# Designing a nanobody against a Gongylonema pulchrum WD-repeat protein

The target is a WD-repeat domain-containing protein from the parasitic nematode Gongylonema pulchrum, and the sequence used here may be just one domain of it.

Target sequence: MEFFFQSVNAKIDGIFSAEFDKDGEFCALAGVAKRIKLYDFRAVLANPTAYHYPMTQIQCAAKISNVSWNPYCKNMLSNSDYDGTVQIWDVSAQCSIKRYQVNNKLR

Starting nanobody: EVQLVESGGGLVQAGGSLRLSCVASGIDVSNSILAWYRQPPGNERDWVATIWRSLPLYADSVKGRFTVSRDNAKNTLYLQMNSLEPEDTATYYCWDFFRNIWGQGTLVTVSS

Modelled complex:
Amino acid sequence: MEFFFQSVNAKIDGIFSAEFDKDGEFCALAGVAKRIKLYDFRAVLANPTAYHYPMTQIQCAAKISNVSWNPYCKNMLSNSDYDGTVQIWDVSAQCSIKRYQVNNKLR
Amino acid sequence: EVQLVESGGGLVQAGGSLRLSCVASGIDVSNSILAWYRQPPGNERDWVATIWRSLPLYADSVKGRFTVSRDNAKNTLYLQMNSLEPEDTATYYCWDFFRNIWGQGTLVTVSS
Repeated sequence: MEFFFQSVNAKIDGIFSAEFDKDGEFCALAGVAKRIKLYDFRAVLANPTAYHYPMTQIQCAAKISNVSWNPYCKNMLSNSDYDGTVQIWDVSAQCSIKRYQVNNKLR
Repeated sequence: EVQLVESGGGLVQAGGSLRLSCVASGIDVSNSILAWYRQPPGNERDWVATIWRSLPLYADSVKGRFTVSRDNAKNTLYLQMNSLEPEDTATYYCWDFFRNIWGQGTLVTVSS
């Protein structure tokens, strides 16, 4: 099944995780497409009928099971995937800071 | 087939309270980002509140007075509005972020 995000100007199929930062300013969407898409959610809320493109995208190696924002640092995002990997990202630099191999306990 | 249906609007005195309901069908409210918007007469539709799982977000103009919540068993989104002011007069709409669908709206009139 495909989800149609007319307000975010994207075909979103297989979304497994949607998370807001602490302040509700940014929303991270992730799933089957192996990509974390970040949106300025205040802009989406201000004009929900407009098409919105992700402000940034992070390419991942596997399907994403979960994303989580760092509660103290808005630039830091973590994801888990179905290969049992956890990664921590600097979203402003679009780069991985740390990578861990885990046995699905973090899902 | 996906529908959002608002209810609970009406006429209320300033300082009063009202609870709005948005019944969803064709989607699961427990796994959706849902929001309330309002459109005052002659004005643009303004965001009021959003809920995702256990995280509510509010516009500054309603913080401390309005509470967004949901009942997953009834597949229903709520907006509890307290300490109502004439400026809260508007048609209130619920909105599903993932599907970009709106309900029909329910009118709230706050008289002084």

Residues are numbered sequentially along each chain, not by an antibody scheme. The site spans the target's strand around A18, E19 and F20, helical residues F41, V44 and L45, and nearby loops. The starting binder meets the strand mainly with CDR2, reaches F41 and V44 with CDR3, and lays framework aromatics against the target's L45 and P48.

All structures and outcomes here are computed, and none has been confirmed by experiment. Each round makes its changes to the binder in the best design so far and is compared with that design.

## Round 1: L55Y

Is the L55Y variant predicted to bind the target worse? No, about equally. In CDR2, L55 packs against the target's F20, whereas tyrosine only grazes the target's E19. The leucine contact seems dispensable, but the swap gains nothing and is not kept.

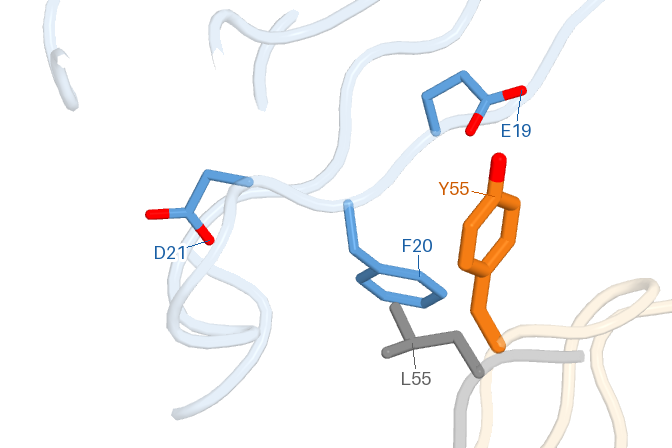
L55Y near the target's E19, F20 and D21, with the old side chain in gray, the new one in orange and target residues in blue. Throughout, dashed lines are the polar contacts of just the one model drawn; the text follows the consensus of the predictions, so the two can differ.

## Round 2: F98L

Is predicted binding better after F98L, or not? Not better; it is essentially unchanged. This CDR3 position trades contacts with the target's F5 and A18 for one with its I12. One hydrophobic contact apparently substitutes for another, and the starting design stays.

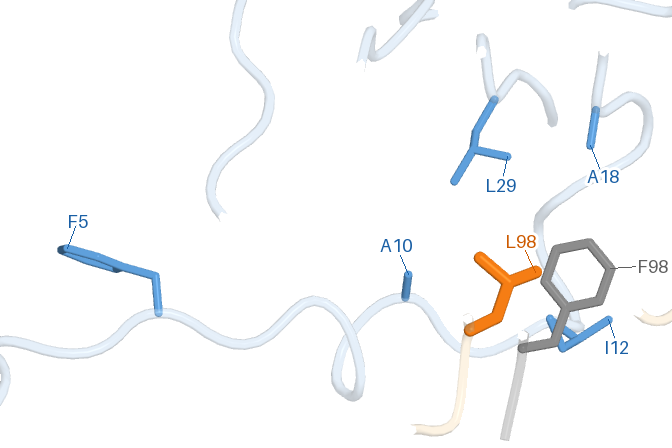
F98L with the target's F5, I12, A18 and L29.

## Round 3: W52G+L55Y

The W52G+L55Y variant and the best design so far are predicted to bind about equally: true or false? False; the variant is predicted to bind far better. In CDR2, W52 packs on the target's A18 and F20 and hydrogen-bonds to the A18 backbone. Glycine hardly reaches F20, and the binder shifts its pose. Y55 now rests on the target's D21 and K22 instead of F20. The binder's I33 gains the target's A18, T50 gains F20 and R53 hydrogen-bonds to N66, while F98 lets go of F5.

Since L55Y alone made no difference, removing the bulky tryptophan probably lets the loop settle, though the tyrosine may help in the new pose. Both changes are carried forward.

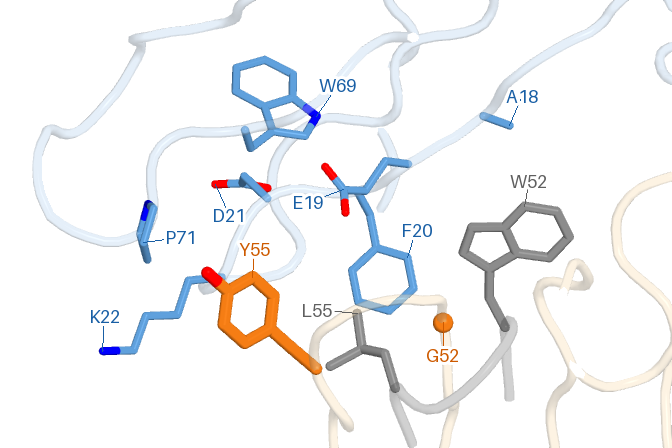
W52G+L55Y beside the target's A18, F20, D21 and K22.

## Round 4: R99D

Is predicted binding impaired by R99D? No, it is preserved. R99 in CDR3 only brushes the target's F5, and aspartate makes no lasting contact. Nearby, the binder's F98 picks up the target's A10 and F97 loses F5. Charge seems unimportant at this peripheral position, and R99 stays.

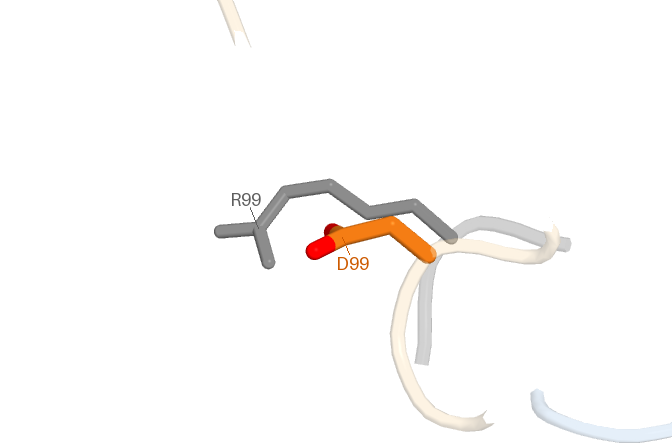
R99D, with no target residue close enough to be drawn.

## Round 5: I33Y+F97W

Is the I33Y+F97W variant expected to be a poorer binder than the best design so far? Yes, a far poorer one. I33 in CDR1 lies against the target's A18 and F20, while F97 in CDR3 sits among its F4, F5, C27, L29, F41 and V44. With both enlarged, no reliable pose emerges. Crowding is plausible, but either change could be responsible, and both are dropped.

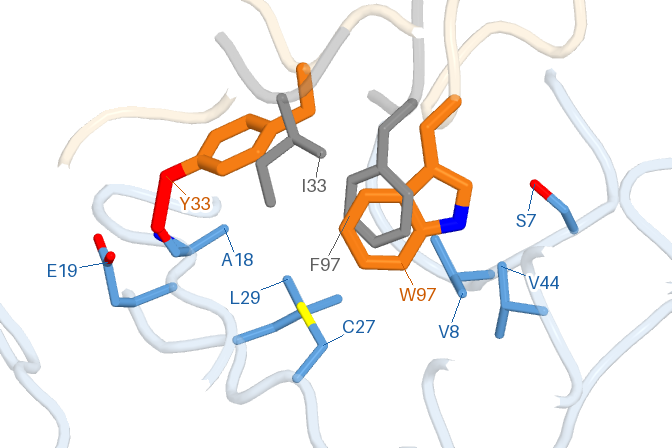
I33Y+F97W with the target's A18, C27, L29 and V44.

## Round 6: G52E+F97K

Is the G52E+F97K variant predicted to bind worse? Yes, much worse, and it cannot be placed on the target with confidence. Glutamate adds bulk and charge beside the target's F20, and lysine puts a charge where F97 meets a hydrophobic pocket. Either could be costly, since burying a charge strips away its water. Neither is kept.

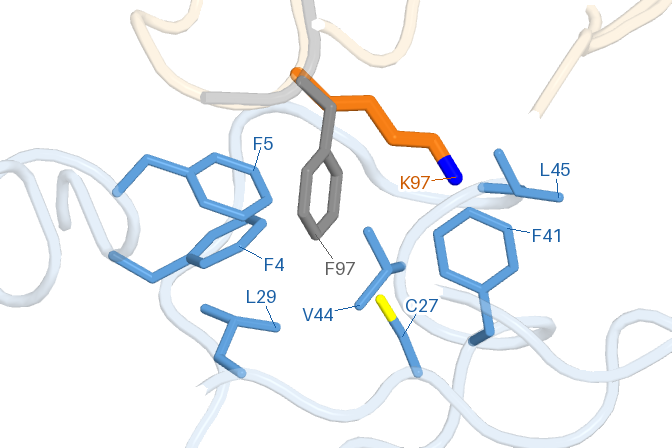
F97K, with the variant overlaid on the earlier design's pose, among the target's C27, L29, F41 and V44.

## Round 7: F98L

Is predicted binding better after F98L this time, or not? Better, yes. F98 touches the target's A18, whereas leucine packs against its L29. The binder's R99 also gains the target's I12, while F97 loses F5. This change was neutral in round 2, so the shifted pose probably gives leucine a better fit at the pocket's edge. L98 joins the best design so far.

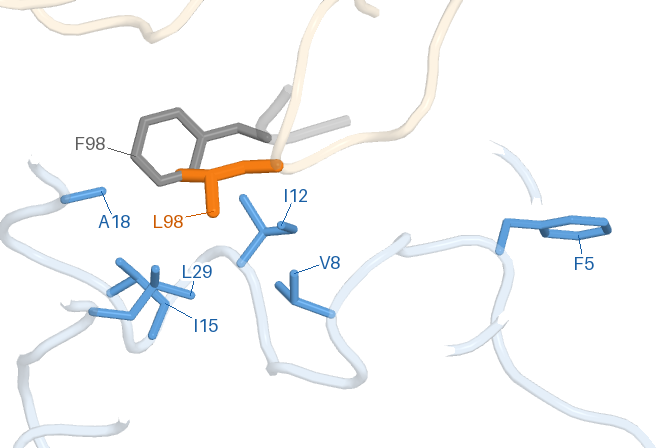
F98L with the target's F5, I12, A18 and L29.

## Round 8: G52H+F97W

The G52H+F97W variant and the best design so far are predicted to bind about equally: true or false? False; the variant is predicted to bind far worse. Histidine packs on the target's F20 and hydrogen-bonds to its A18 backbone, much as W52 did. W97 keeps the target's C27, L29, F41 and V44 and adds Y39. But the binder's I33 loses the target's A18, T50 loses F20 and R53 loses its bond to S17.

This partly undoes round 3, suggesting that bulk at position 52 displaces its neighbours, although W97 may share the blame. The pair is discarded.

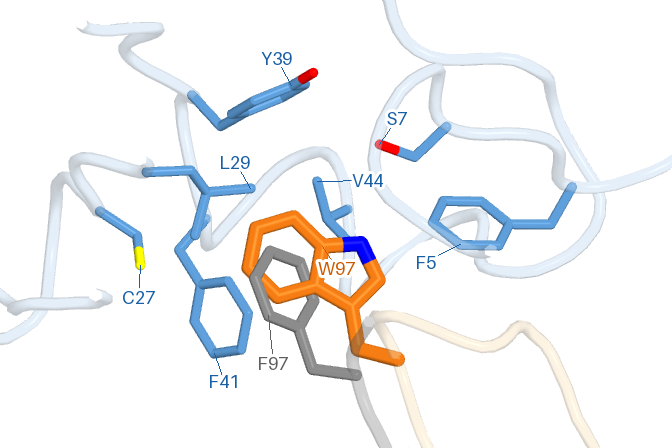
F97W among the target's C27, L29, Y39, F41 and V44.

## Round 9: G52E+L57Y

Is predicted binding impaired by G52E+L57Y? Yes, severely. L57 in CDR2 nestles against the target's F20, G24 and F41, and G52 lies close to the same F20. With both enlarged and more polar, no dependable pose is found. Space around F20 may be tight, but the two effects cannot be separated, and neither change is kept.

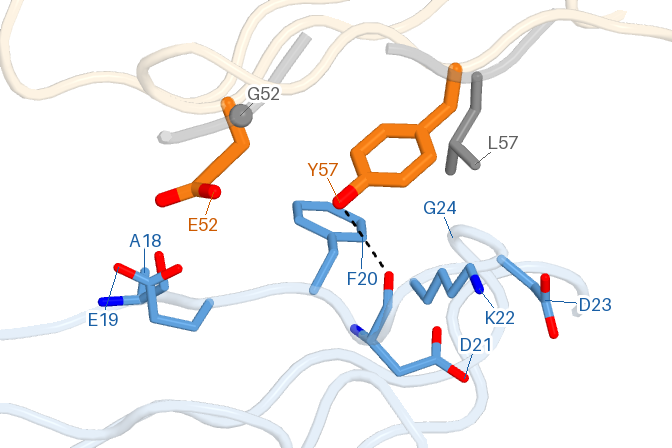
G52E+L57Y along the target's A18 to G24.

## Round 10: L57F+L98I

Is the L57F+L98I variant expected to be a poorer binder than the best design so far? Yes, much poorer. F57 keeps the target's F20 and G24 but trades F41 for K22 and D23. I98 only skims the target's V8, I15, A18 and L29, and the binder's F97 loses L29 too. Both replacements are hydrophobic, so shape is the likely problem, at one position or both. The leucines stay.

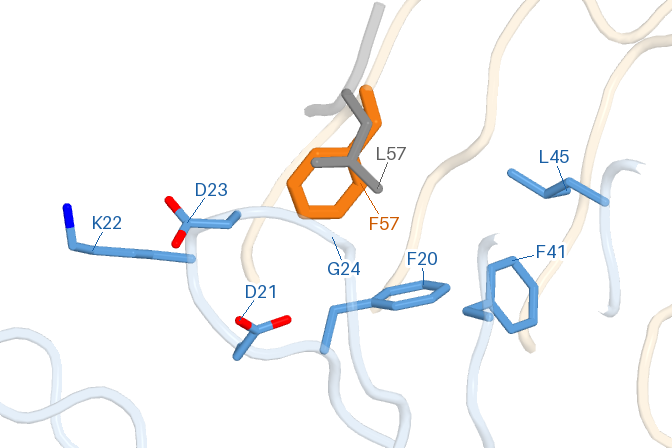
L57F with the target's F20, K22, D23, G24 and F41.

## Round 11: Y55F

Is the Y55F variant predicted to bind worse? No, about equally. Phenylalanine keeps tyrosine's contacts with the target's D21 and K22 and adds P71, while the binder's I33 gains the target's E19. The hydroxyl appears unnecessary, but removing it brings no clear benefit, so Y55 remains.

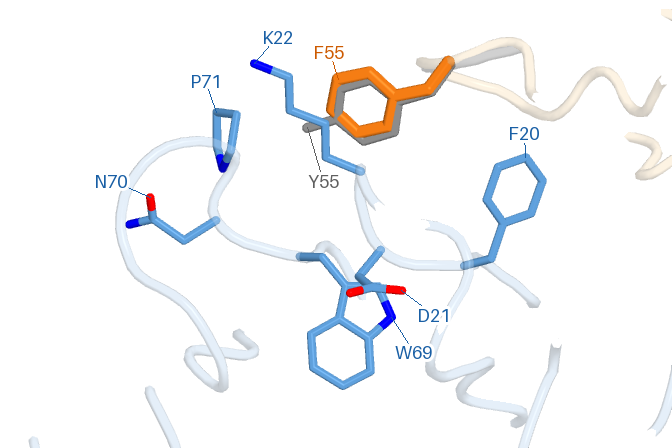
Y55F beside the target's D21, K22 and P71.

## Round 12: L98E

Is predicted binding better after L98E, or not? No, it is worse. Glutamate touches the target's A18 instead of L29, and the binder's R99 loses the target's I12. A carboxylate is probably a poor match for this nonpolar edge of the pocket, and L98 is retained.

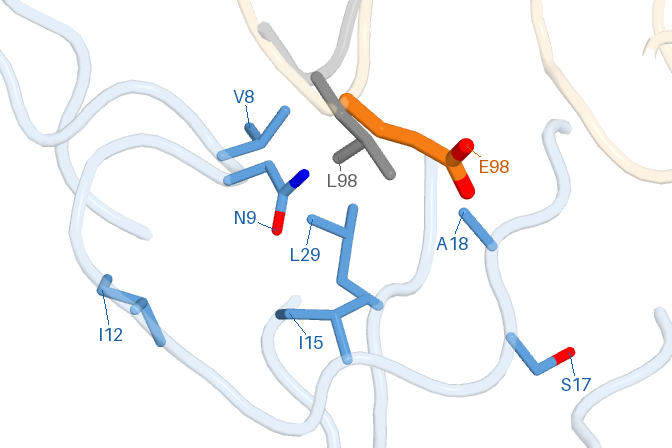
L98E with the target's I12, A18 and L29.

## Round 13: I33Y+R53P

The I33Y+R53P variant and the best design so far are predicted to bind about equally: true or false? False; predicted binding is far worse. R53 in CDR2 forms a salt bridge with the target's E19 and hydrogen-bonds to its S17, N66 and V67 backbone. Proline does none of this.

Y33 keeps the target's A18 and F20, adds E19 and bonds to the A18 backbone, and the binder's Y55 gains backbone bonds to the target's F20 and K22. Yet the binder's T50 loses the target's F41, and F97 and L98 both lose L29. The missing polar network, crowding by tyrosine or a stiffened loop could each contribute. Both changes are dropped.

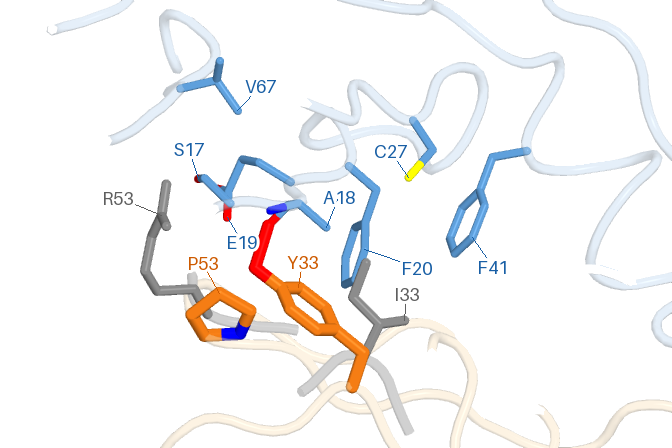
I33Y+R53P with the target's S17, A18, E19, F20 and V67.

## Round 14: F97H

Is predicted binding impaired by F97H? Yes, greatly. F97 packs against the target's C27, L29, F41 and V44, and with histidine the binder finds no convincing pose. This lone change shows how much the position matters: a smaller, more polar ring probably cannot satisfy the hydrophobic pocket. F97 stays.

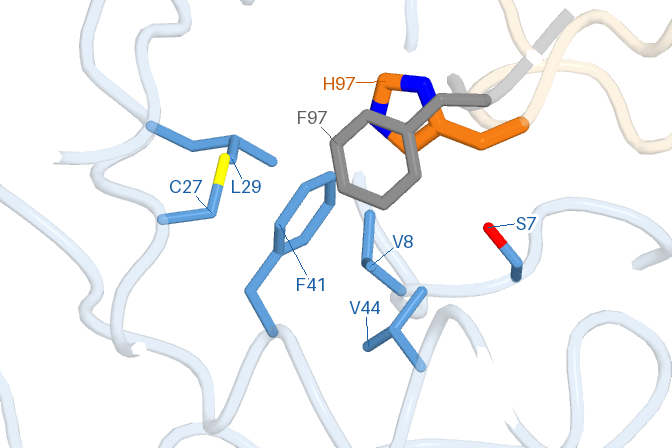
F97H, with the variant overlaid on the earlier design's pose, among the target's C27, L29, F41 and V44.

## Round 15: S54D+R99H

Is the S54D+R99H variant expected to be a poorer binder than the best design so far? No, an equivalent one. S54 in CDR2 hydrogen-bonds to the target's E19, whereas aspartate puts a like charge beside it. H99 gives up arginine's contact with the target's I12 and just grazes S7. The contacts look less favorable and do not explain the tie. The pair is not adopted.

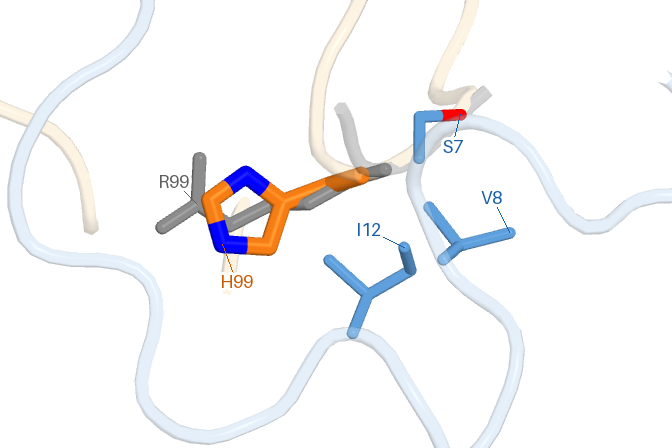
R99H near the target's S7, V8 and I12.

## Round 16: F97Y

Is the F97Y variant predicted to bind worse? No, about equally. Tyrosine meets the same target residues as phenylalanine: C27, L29, F41 and V44. Unlike histidine, it keeps the six-membered ring, which seems to be what the pocket needs. The hydroxyl offers no evident gain, so F97 remains.

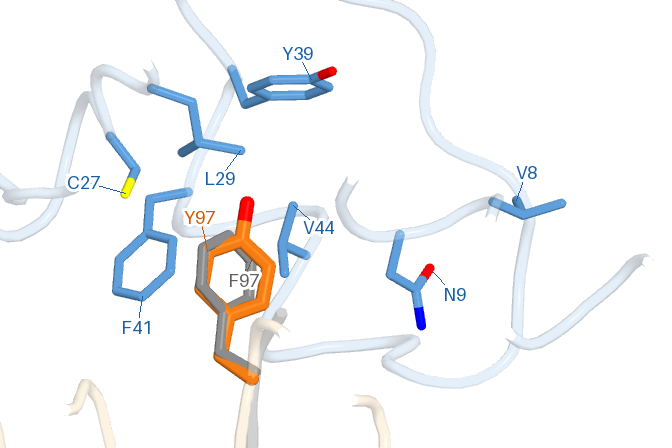
F97Y among the target's C27, L29, Y39, F41 and V44.

## Round 17: R53K

Is predicted binding better after R53K, or not? Not better; it is about the same. Lysine keeps the hydrogen bond to the target's N66 but loses S17, V67 and the E19 salt bridge, and the binder's R99 slips off the target's I12. Arginine's full network is evidently not essential, so a long, positive side chain may suffice. R53 stays.

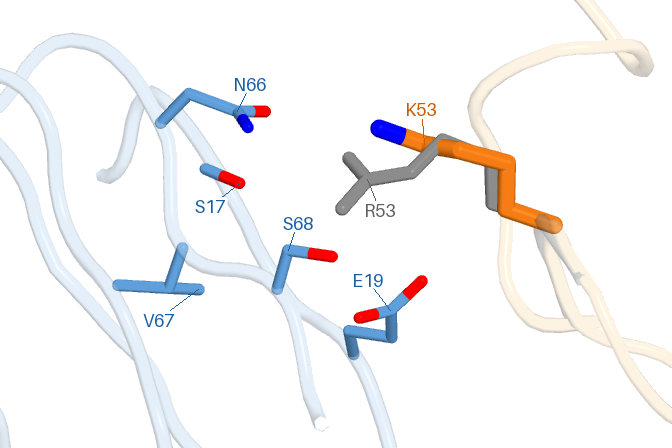
R53K with the target's S17, E19, N66 and V67.

## Round 18: Y55V+L57F

The Y55V+L57F variant and the best design so far are predicted to bind about equally: true or false? False; the variant is predicted to bind much worse. Valine loses the target's D21 and K22, and F57 again leaves the target's F41, lying against F20, D23 and G24. The binder's T50 also loses F41, while R53 and S54 lose hydrogen bonds to the target's S17 and E19, respectively.

CDR2 appears to be unseated. The echo of round 10 casts suspicion on L57F, but it is never tested alone. Neither change is kept.

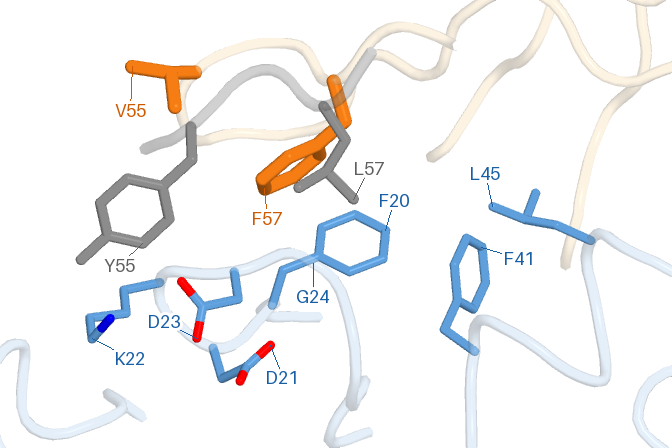
Y55V+L57F with the target's F20 to G24 and F41.

## Round 19: R99N

Is predicted binding impaired by R99N? No, it is preserved. Asparagine lightly touches the target's K11 in place of arginine's contact with I12. As with aspartate and histidine, the position seems to contribute little, and R99 is retained.

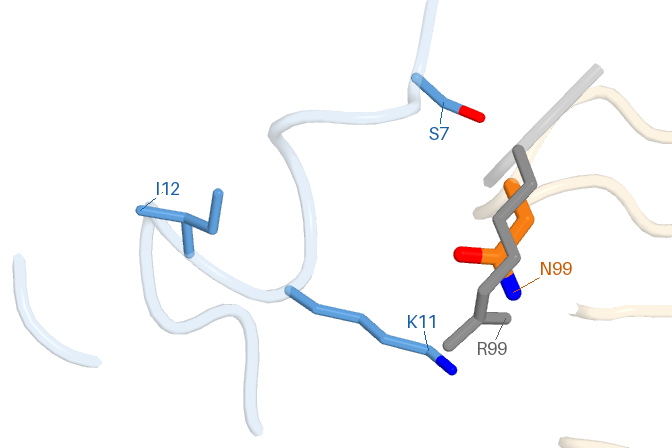
R99N near the target's S7, K11 and I12.

## The resulting design

The best design overall comes from round 7 and carries W52G+L55Y+F98L. It is predicted to bind far better than the starting nanobody, with a confidently modelled interface.

Final nanobody: EVQLVESGGGLVQAGGSLRLSCVASGIDVSNSILAWYRQPPGNERDWVATIGRSYPLYADSVKGRFTVSRDNAKNTLYLQMNSLEPEDTATYYCWDFLRNIWGQGTLVTVSS

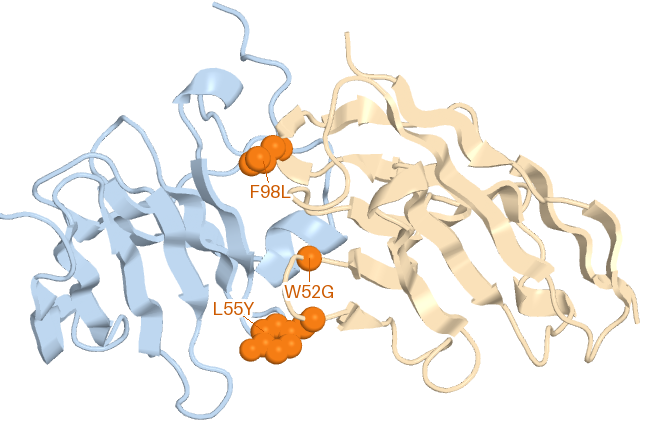
The whole final complex, with the target in pale blue, the binder in pale orange and side chains that differ from the start as orange spheres.

## What this target wants from a binder

The predictions favor phenylalanine or tyrosine at binder position 97, filling the pocket formed by the target's C27, L29, F41 and V44. Histidine is strongly disfavored there, and lysine and tryptophan appear only in much poorer double variants. Next door, leucine at 98 suits the target's L29 better than phenylalanine or glutamate does.

Around the target's F20, they favor glycine at binder position 52, apparently making room for I33 and T50, along with L57 reaching to the target's F41. Larger residues at 33, 52 or 57 are best avoided, though that evidence comes from paired changes. In this pose, tyrosine or phenylalanine serves at 55 against the target's D21 and K22, and arginine or lysine at 53 near its N66.

Binder position 99 accepts varied polar side chains, and 54 tolerates aspartate in the one pairing tried. The framework's Y37, W47 and W102, with W95 in CDR3, cover the target's L45 and P48 but are never varied. Overall, the predictions favor well-fitted hydrophobic side chains and room for CDR2 to settle over extra bulk or extra contacts.